# A nanobody against a phage tail protein: mutant by mutant

The target is a phage tail protein from *Escherichia coli*.

Target sequence: MRVFTCDFKVEANERDSFEKFLARHEGYKSFFWRPPGINRKIRVVCRTWSATEHITYTDFSCQFDEVVI

First parent, a nanobody (VHH) numbered sequentially along the chain: QVQLQESGGGLVQAGGSLRVSCAASGRLSSRDITAWFRQAPGKEREFLAAMTDDGDTEYGDSVRGRFTISRDYAKNSVDLQLDGLRPEDTAVYYCAAGFFGDLDEESDQYVYWGQGTQVTVSS

Folding the sequences together gives this model.
């Protein structure tokens, strides 16, 4: 079972939607994600995240924990 | 904000076909899944189909074999081909999209929603 620290550069027009997605899952509901350099999706939960605002984008730093259903 | 726009709805005779299309009004940088839902008056919203960015698909049981989700590269859209239409397929058809997706029926993973396109099937 793996833990990933992931950074997403999200354009300003999508920032609120991205954060809403993370908040709705609250670390309990899983989703599929394709890790960089791995050619398959894995099921993860996002336990925590933080955001750093820039003028045209937001950096989201997320912790994805791999889960087995 | 990004807006999804459905098109292609209309009136069709039973047994007929329609194609509904879903296009985004803006650039989306991190989207993984697009889905189609429908809602008839007085009923709950029903999952129809979903497609991931790498082409995996899933269909609701009531429409499997009759509806086909596909990507139209010329239009840059995700389409749903509706074949073998019945009067009970009459509904508003909604496009939805999410940043990361599970190929399941849960609507709360979808963040962007269109306004819907009416499909009416006459007997």
């Amino acid at each position: 079972m793996r833990v990933f620290t992931c950074d997403f550069k999200v354009e300003a027009n999508e920032r609120d939607s991205f954060e809403k997605f993370l908040a709705r899952h609250e670390g309990y509901k899983s989703f599929f994600w394709r890790p960089p350099g791995i050619n398959r999706k894995i099921r993860v939960v996002c336990r925590t995240w933080s955001a750093t605002e820039h003028i045209t984008y937001t950096d989201f730093s997320c912790q994805f924990d791999e889960v087995v259903i | 904000q990004v807006q999804l726009q459905e098109s292609g709805g209309g009136l069709v005779q039973a047994g007929g076909s329609l194609r509904v299309s879903c296009a985004a009004s803006g650039r989306l940088s991190s989207r993984d899944i697009t889905a189609w839902f429908r809602q008839a008056p007085g009923k709950e919203r029903e999952f129809l189909a979903a497609m991931t960015d790498d082409g995996d698909t899933e269909y609701g049981d009531s429409v499997r074999g009759r509806f086909t989700i596909s990507r139209d590269y010329a239009k840059n859209s995700v389409d749903l081909q509706l074949d073998g239409l019945r009067p009970e397929d009459t509904a508003v058809y909604y496009c939805a999209a999410g940043f990361f997706g599970d190929l399941d029926e849960e609507s709360d993973q979808y963040v962007y929603w269109g306004q819907g396109t009416q499909v009416t099937v006459s007997s």

Every structure and every outcome here is computed, not measured: a change in binding means a change in how a structure prediction model rates the interface of each mutant.

## 1. D54R

What happens when Asp54, in the nanobody's CDR2, becomes arginine, turning a negative side chain into a positive one?

Predicted binding is essentially unchanged, and the parent stays. Neither the parent nor the mutant is placed on the target with any confidence, so no contact can be compared. The charge reversal at this position goes unexplained.

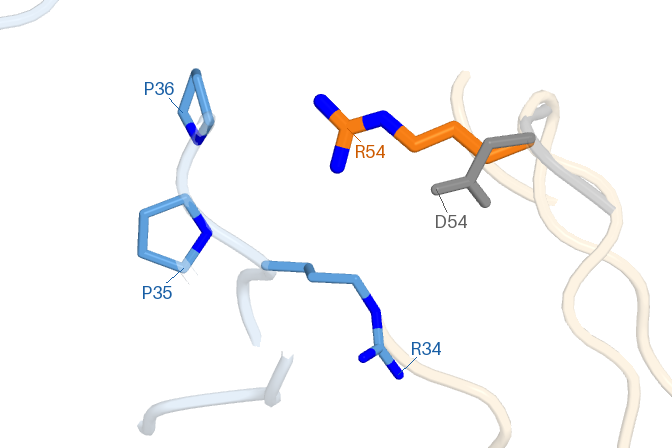
D54R, with the old side chain in gray, the new one in orange and the target's Arg34, Pro35 and Pro36 in blue. In every panel, a dashed line is a polar contact in that particular model; some don't hold up in repeat predictions, and the text doesn't count them.

## 2. S29N, T52Q and Q109V

How does the parent respond to three mutations at once: S29N in CDR1, T52Q in CDR2 and Q109V in CDR3?

The mutant scores level with the parent, which is kept. In its model, Gln52 rests against the target's Lys41, Val109 only grazes the target's Phe21 and His25, and Asn29 holds no lasting contact. The parent still lacks a trustworthy pose, so these contacts cannot be called gains, and they bring no predicted benefit.

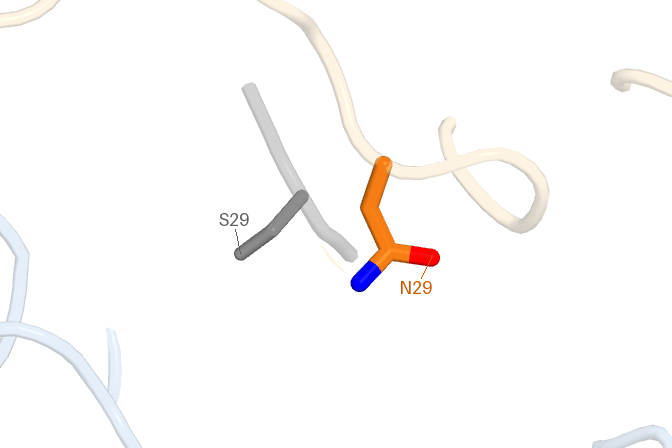
S29N, with no target residue close enough to be drawn.

## 3. Q109D

What does Q109D do alone, placing a negative charge in CDR3?

Predicted affinity stays about the same, and the parent is retained. The mutant's Asp109 hydrogen-bonds to the target's Arg24, but through its backbone. Most residues can offer a backbone bond, which may be why the new side chain matters little here.

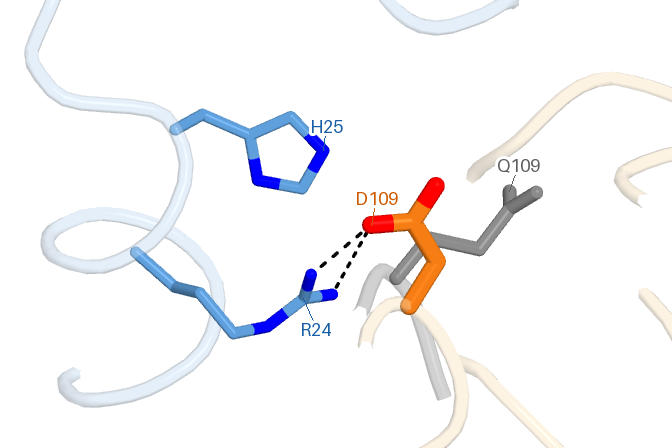
Q109D, with the target's Arg24 and His25.

## 4. L28Y, F99Y and F100L

Can the parent take L28Y in CDR1 together with F99Y and F100L in CDR3?

Predicted binding is reduced, so the parent remains. The mutations add a hydroxyl at two positions and remove an aromatic ring at the third. With no reliable pose before or after, the model cannot show which of them is responsible.

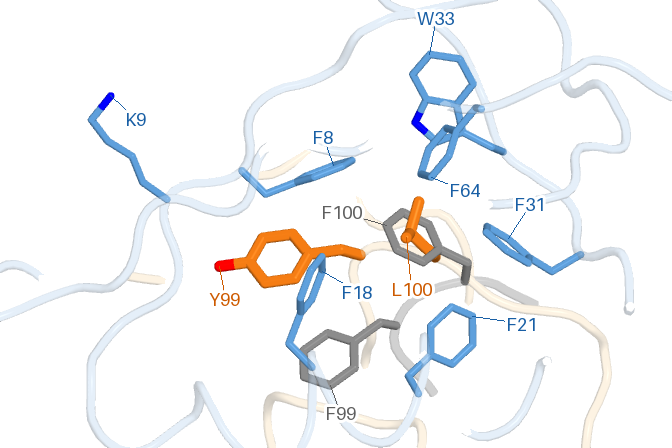
F100L and F99Y, with the target's Phe8, Lys9, Phe18, Phe21, Phe31, Trp33 and Phe64.

## 5. L103T

What if Leu103, a greasy residue in CDR3, becomes the smaller, polar threonine?

This mutant scores above its parent and becomes the new parent. Thr103 hydrogen-bonds to the target's Lys41 and also lies against it. Leucine's side chain cannot form hydrogen bonds, so a polar side chain beside this lysine is a likely reason for the predicted gain, though the old pose is too uncertain for a direct comparison.

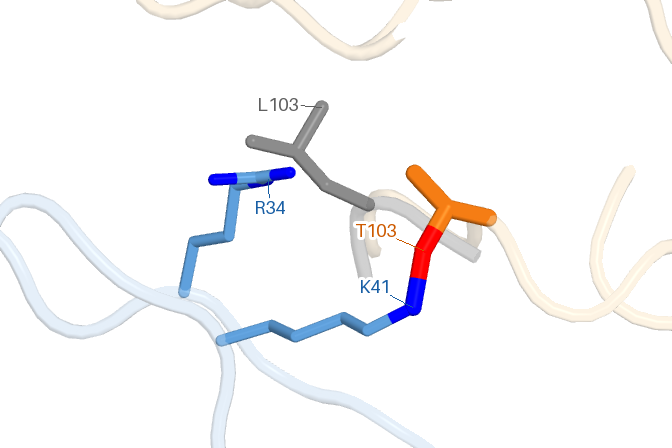
L103T, with the target's Arg34 and Lys41.

## 6. F100L

In the parent that now carries Thr103, what does F100L do as a single mutation in CDR3?

Predicted affinity decreases, and the parent holds. Its Phe100 sits among the target's Phe8, Phe18, Phe21, Phe31, Trp33 and Phe64, a strongly aromatic pocket. The leucine mutant has no dependable pose. Leucine is still hydrophobic, so the likely loss is the flat ring that suits aromatic neighbors.

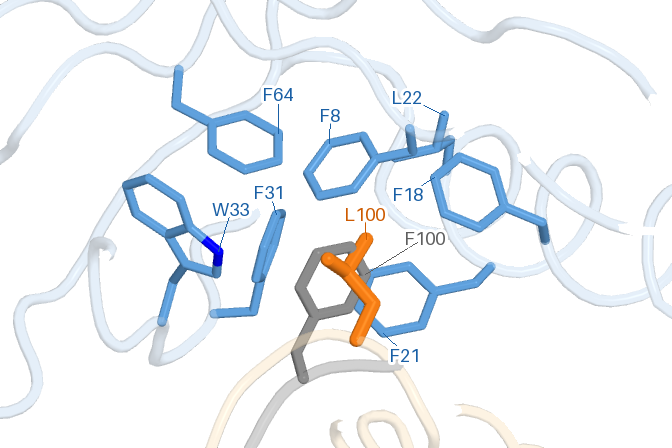
F100L, with the target's Phe8, Phe18, Phe21, Leu22, Phe31, Trp33 and Phe64.

## 7. D102Q, D104E and Q109I

How does CDR3 fare when D102Q, D104E and Q109I are made together?

The mutant scores below the parent, which is kept. In the parent, Asp102 leans on the target's Phe32, while Gln109 touches Phe21 and Phe31 and its side chain hydrogen-bonds to the backbone of Phe32. Asp104 has no steady partner. The mutant loses a confident pose altogether. Isoleucine cannot replace glutamine's side-chain hydrogen bond, which may contribute, but the three mutations cannot be separated.

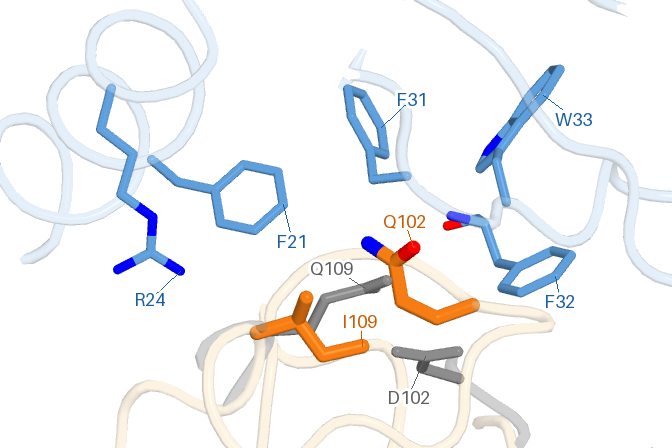
Q109I and D102Q, with the target's Phe21, Arg24, Phe31, Phe32 and Trp33.

## 8. F100D, D108N and Y112R

What follows from F100D, D108N and Y112R, all in CDR3?

Predicted binding is reduced, and the parent stays. There, Phe100 fills the aromatic pocket, Asp108 hydrogen-bonds through its backbone to the target's Arg24, and Tyr112 both touches and hydrogen-bonds to the target's Glu14. None of this can be traced in the mutant, whose pose is not reliable. A charged aspartate is probably a poor guest among aromatic rings, although the other mutations may share the blame.

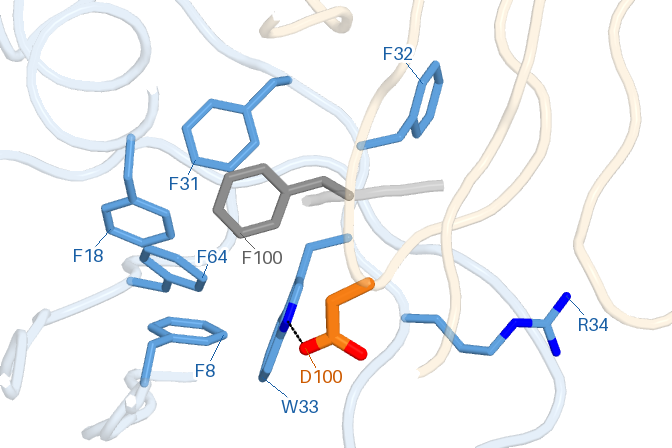
F100D, with the target's Phe8, Phe18, Phe31, Phe32, Trp33, Arg34 and Phe64.

## 9. D104Y

Does it matter if Asp104 in CDR3 gives up its negative charge for tyrosine's large ring?

The mutant scores far below the parent, so nothing is carried forward. The contacts do not account for so large a drop: Asp104 has no steady partner in the parent, and the mutant has no confident pose to inspect.

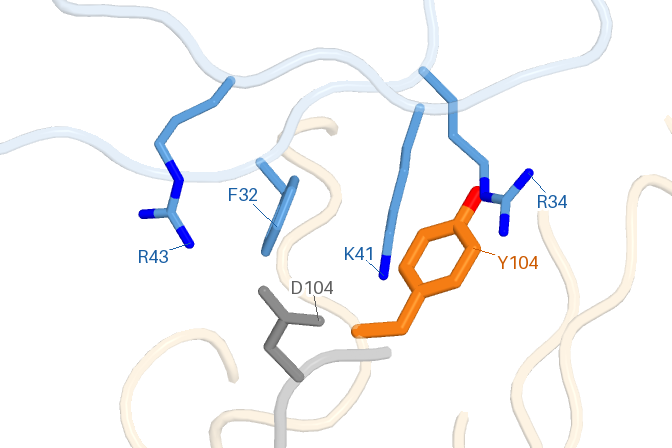
D104Y, with the target's Phe32, Arg34, Lys41 and Arg43.

## 10. D53G, G98V and V111E

What is the joint effect of D53G in CDR2 with G98V and V111E in CDR3?

Predicted affinity increases greatly, and this mutant becomes the new parent. Val98 now rests on the target's Phe21, where glycine had no steady contact. Glu111 forms a salt bridge with the target's Lys20 and lies along Lys20 and Arg24, whereas Val111 merely brushed Ser17. Residue 53 touches nothing lasting either way.

The whole pose also shifts. The binder's Ser29 now hydrogen-bonds to the target's Glu14, and Arg31 forms a salt bridge with Glu14 and a hydrogen bond to the backbone of Lys9. In exchange, contacts from Leu28, Ser29 and Ser30 to the target's Glu11, Val10 and Lys9 disappear. An acidic side chain beside basic residues is a plausible part of the gain, but the three mutations arrive together and none can claim it.

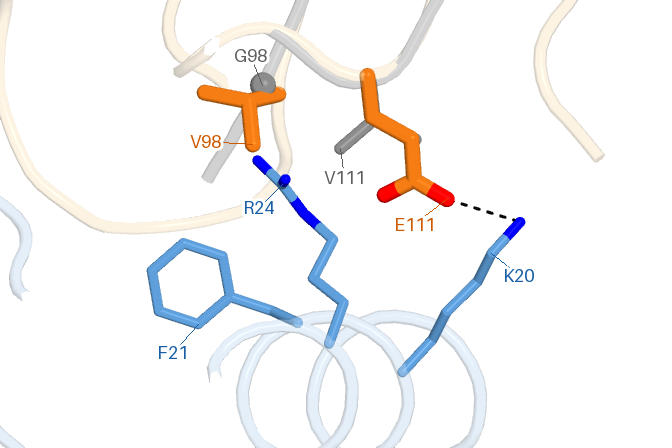
V111E and G98V, with the target's Lys20, Phe21 and Arg24.

## 11. F99L

With those mutations in the parent, what does F99L do alone in CDR3?

Predicted binding is reduced, and the parent is kept. Its Phe99 covers the target's Glu14, Ser17 and Phe18, while Leu99 reaches only Ser17. Nearby, Ser29 loses its hydrogen bond to Glu14, though Arg27 gains a salt bridge with that same residue. The smaller, non-aromatic side chain probably covers this patch less well.

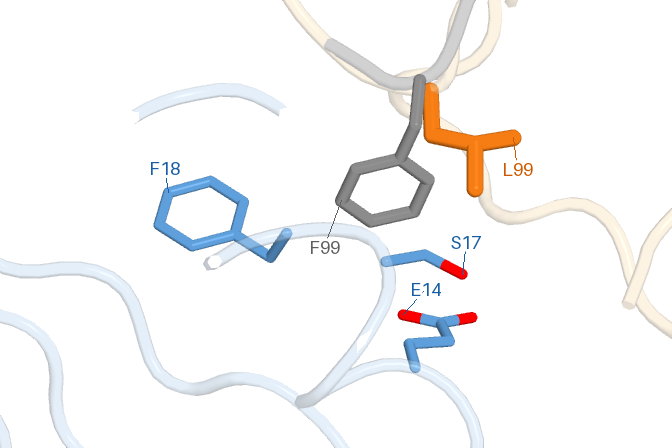
F99L, with the target's Glu14, Ser17 and Phe18.

## 12. R27K, F99Y and D104Y

How does the parent handle R27K in CDR1 alongside F99Y and D104Y in CDR3?

It scores far above this mutant, and so remains. Tyr99 keeps the packing of Phe99 and even adds a hydrogen bond to the target's Glu14, while residue 27 has no steady contact before or after. The clear loss is at 104: Asp104 now pairs with the target's Arg43 and touches Phe32, but Tyr104 only skims Lys41. Binder residues Asp56, Glu58 and Phe100 also lose contacts, and Glu105 gains a salt bridge with Lys41. Tyrosine cannot supply the negative charge that Arg43 pairs with, a likely contributor, and D104Y alone also fell far behind in the earlier parent.

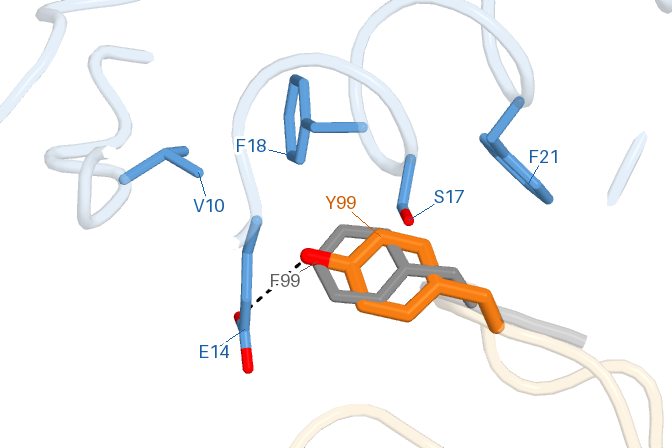
F99Y, with the target's Val10, Glu14, Ser17, Phe18 and Phe21.

## 13. R31K, V98L and Y110F

Are three conservative mutations, R31K in CDR1 with V98L and Y110F in CDR3, tolerated?

Predicted affinity decreases sharply, and the parent stands. Leu98 still rests on the target's Phe21, and Phe110 still just grazes Arg24. Arg31 is different: its salt bridge with Glu14 and its hydrogen bond to the backbone of Lys9 both vanish with lysine. Asp56 also stops packing on Arg34. Lysine keeps the positive charge, so charge alone may not be enough at 31, but this mutant does not isolate that position.

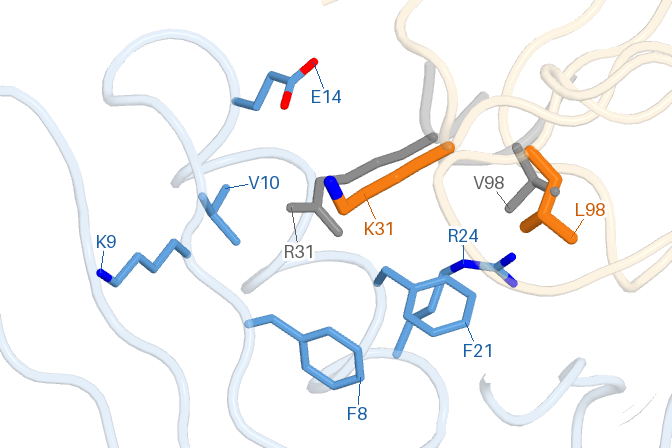
R31K and V98L, with the target's Phe8, Lys9, Val10, Glu14, Phe21 and Arg24.

## 14. D56Y

What if Asp56 in CDR2, an acidic residue, becomes tyrosine?

Predicted binding is practically unchanged, and the parent is retained. Asp56 touches the target's Arg34 and forms a salt bridge with it, whereas Tyr56 keeps only the touch. Tyrosine's broader surface may make up for the lost charge pair.

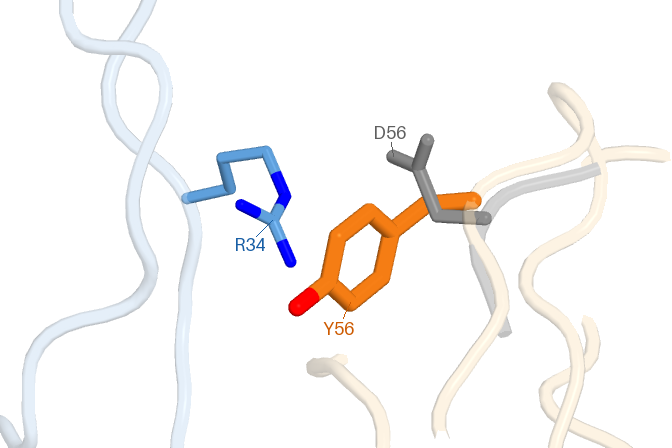
D56Y, with the target's Arg34.

## 15. R31I, F99Y and Q109D

What do R31I in CDR1 and F99Y and Q109D in CDR3 do together?

The mutant scores far below the parent, which is not replaced. The parent's contacts from Arg31 to Glu14 and Lys9, from Phe99 to Glu14, Ser17 and Phe18, and from the backbone of Gln109 to Arg24 have no reliable counterpart in the mutant, whose pose is uncertain. Isoleucine carries no charge to pair with Glu14, a plausible part of the loss. The separate shares remain unknown.

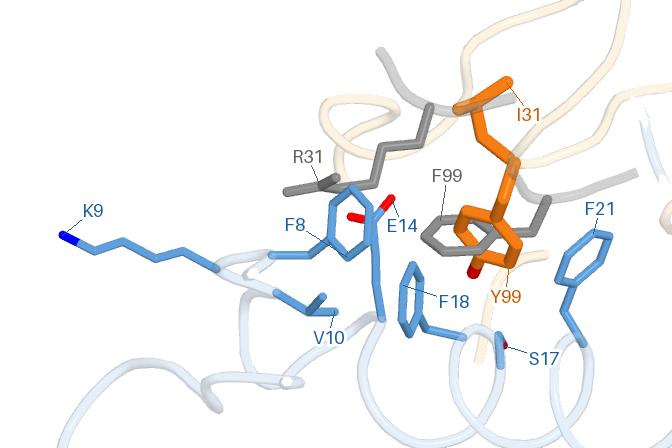
F99Y and R31I, with the target's Phe8, Lys9, Val10, Glu14, Ser17, Phe18 and Phe21.

## 16. S29N, F100W and D102Q

Can S29N in CDR1 combine with F100W and D102Q in CDR3?

Predicted affinity is far lower, and the parent remains. Trp100 touches the same aromatic residues as Phe100, so the contacts show no cost for the larger ring. Asn29 rests on the target's Glu14 but loses serine's hydrogen bond. Gln102 keeps its backbone bond to Phe32 and much of its packing, yet loses the salt bridge with Arg34, as expected for an uncharged side chain. Asp56 and Glu111 also lose packing on Arg34 and Arg24. Which change weighs most is unclear.

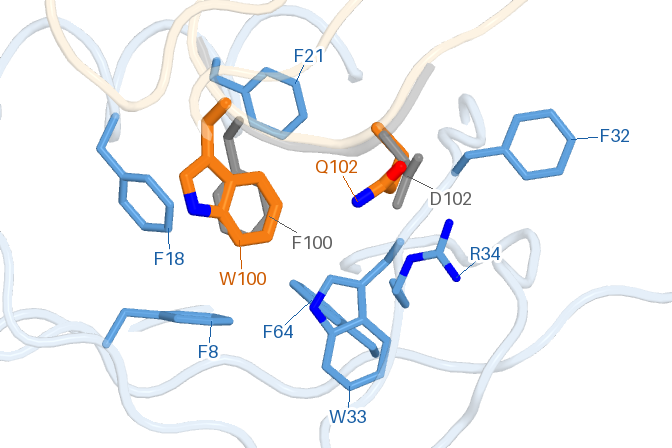
F100W and D102Q, with the target's Phe8, Phe18, Phe21, Phe32, Trp33, Arg34 and Phe64.

## 17. E58D, F99G and G101A

How does the parent respond to E58D in CDR2 with F99G and G101A in CDR3?

The mutant scores far below it, and the parent is kept. Asp58 preserves the salt bridge with the target's Lys41, and Ala101 packs on Phe21 and Phe31 where glycine made only marginal contact. Gly99, however, has no steady contact in place of Phe99's packing. Ser29 and Arg31 also lose their bonds to the target's Glu14 and Lys9, though Phe100 gains contact with Ser17. Glycine has no side chain to cover the patch, which probably hurts, but the mutations are not separated.

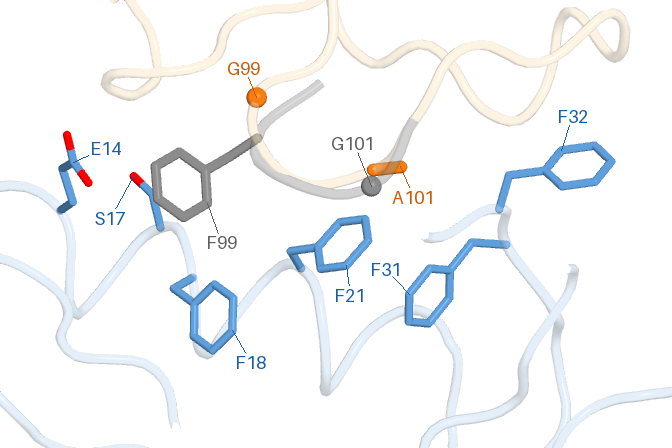
F99G and G101A, with the target's Glu14, Ser17, Phe18, Phe21, Phe31 and Phe32.

## What does this target want from a binder?

The best design overall is the parent that emerges from D53G, G98V and V111E, which also carries L103T. It scores far above the starting nanobody, with a moderately confident predicted interface.

Final sequence: QVQLQESGGGLVQAGGSLRVSCAASGRLSSRDITAWFRQAPGKEREFLAAMTGDGDTEYGDSVRGRFTISRDYAKNSVDLQLDGLRPEDTAVYYCAAVFFGDTDEESDQYEYWGQGTQVTVSS

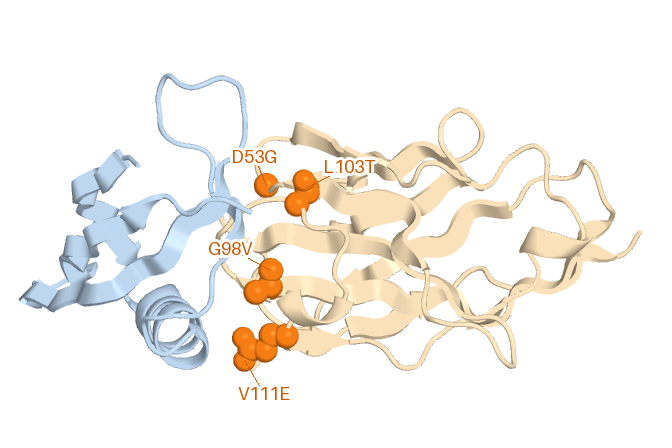
The whole final complex, with the target in pale blue, the binder in pale orange and the side chains that differ from the start as orange spheres.

The predictions favor an aromatic anchor in CDR3. Phe100 fills the target's aromatic pocket, and leucine there lowers the score by itself; mutants with aspartate or tryptophan also fall, but in company. Phe99 is favored beside Glu14, Ser17 and Phe18: leucine alone is worse, and tyrosine and glycine appear only in losing combinations.

Around that anchor, the target's basic residues favor acidic partners. Asp104 faces Arg43, and tyrosine there is strongly disfavored. Asp102 pairs with Arg34, Glu58 with Lys41 and Glu111 with Lys20, although the evidence for each of these comes from combined mutations. Thr103, polar and small, is favored over leucine beside Lys41. Val98 adds a modest hydrophobic contact with Phe21, its own share of the gain unproven.

On the target's acidic side, Arg31 and Ser29 meet Glu14. Mutants with lysine or isoleucine at 31 do poorly, always alongside other mutations. Position 56 looks more forgiving, accepting aspartate or tyrosine, and Q109D alone is neutral in the first parent.

What the predictions advise against, then, is shrinking the aromatic residues at 99 and 100, or giving up the negative charge at 104.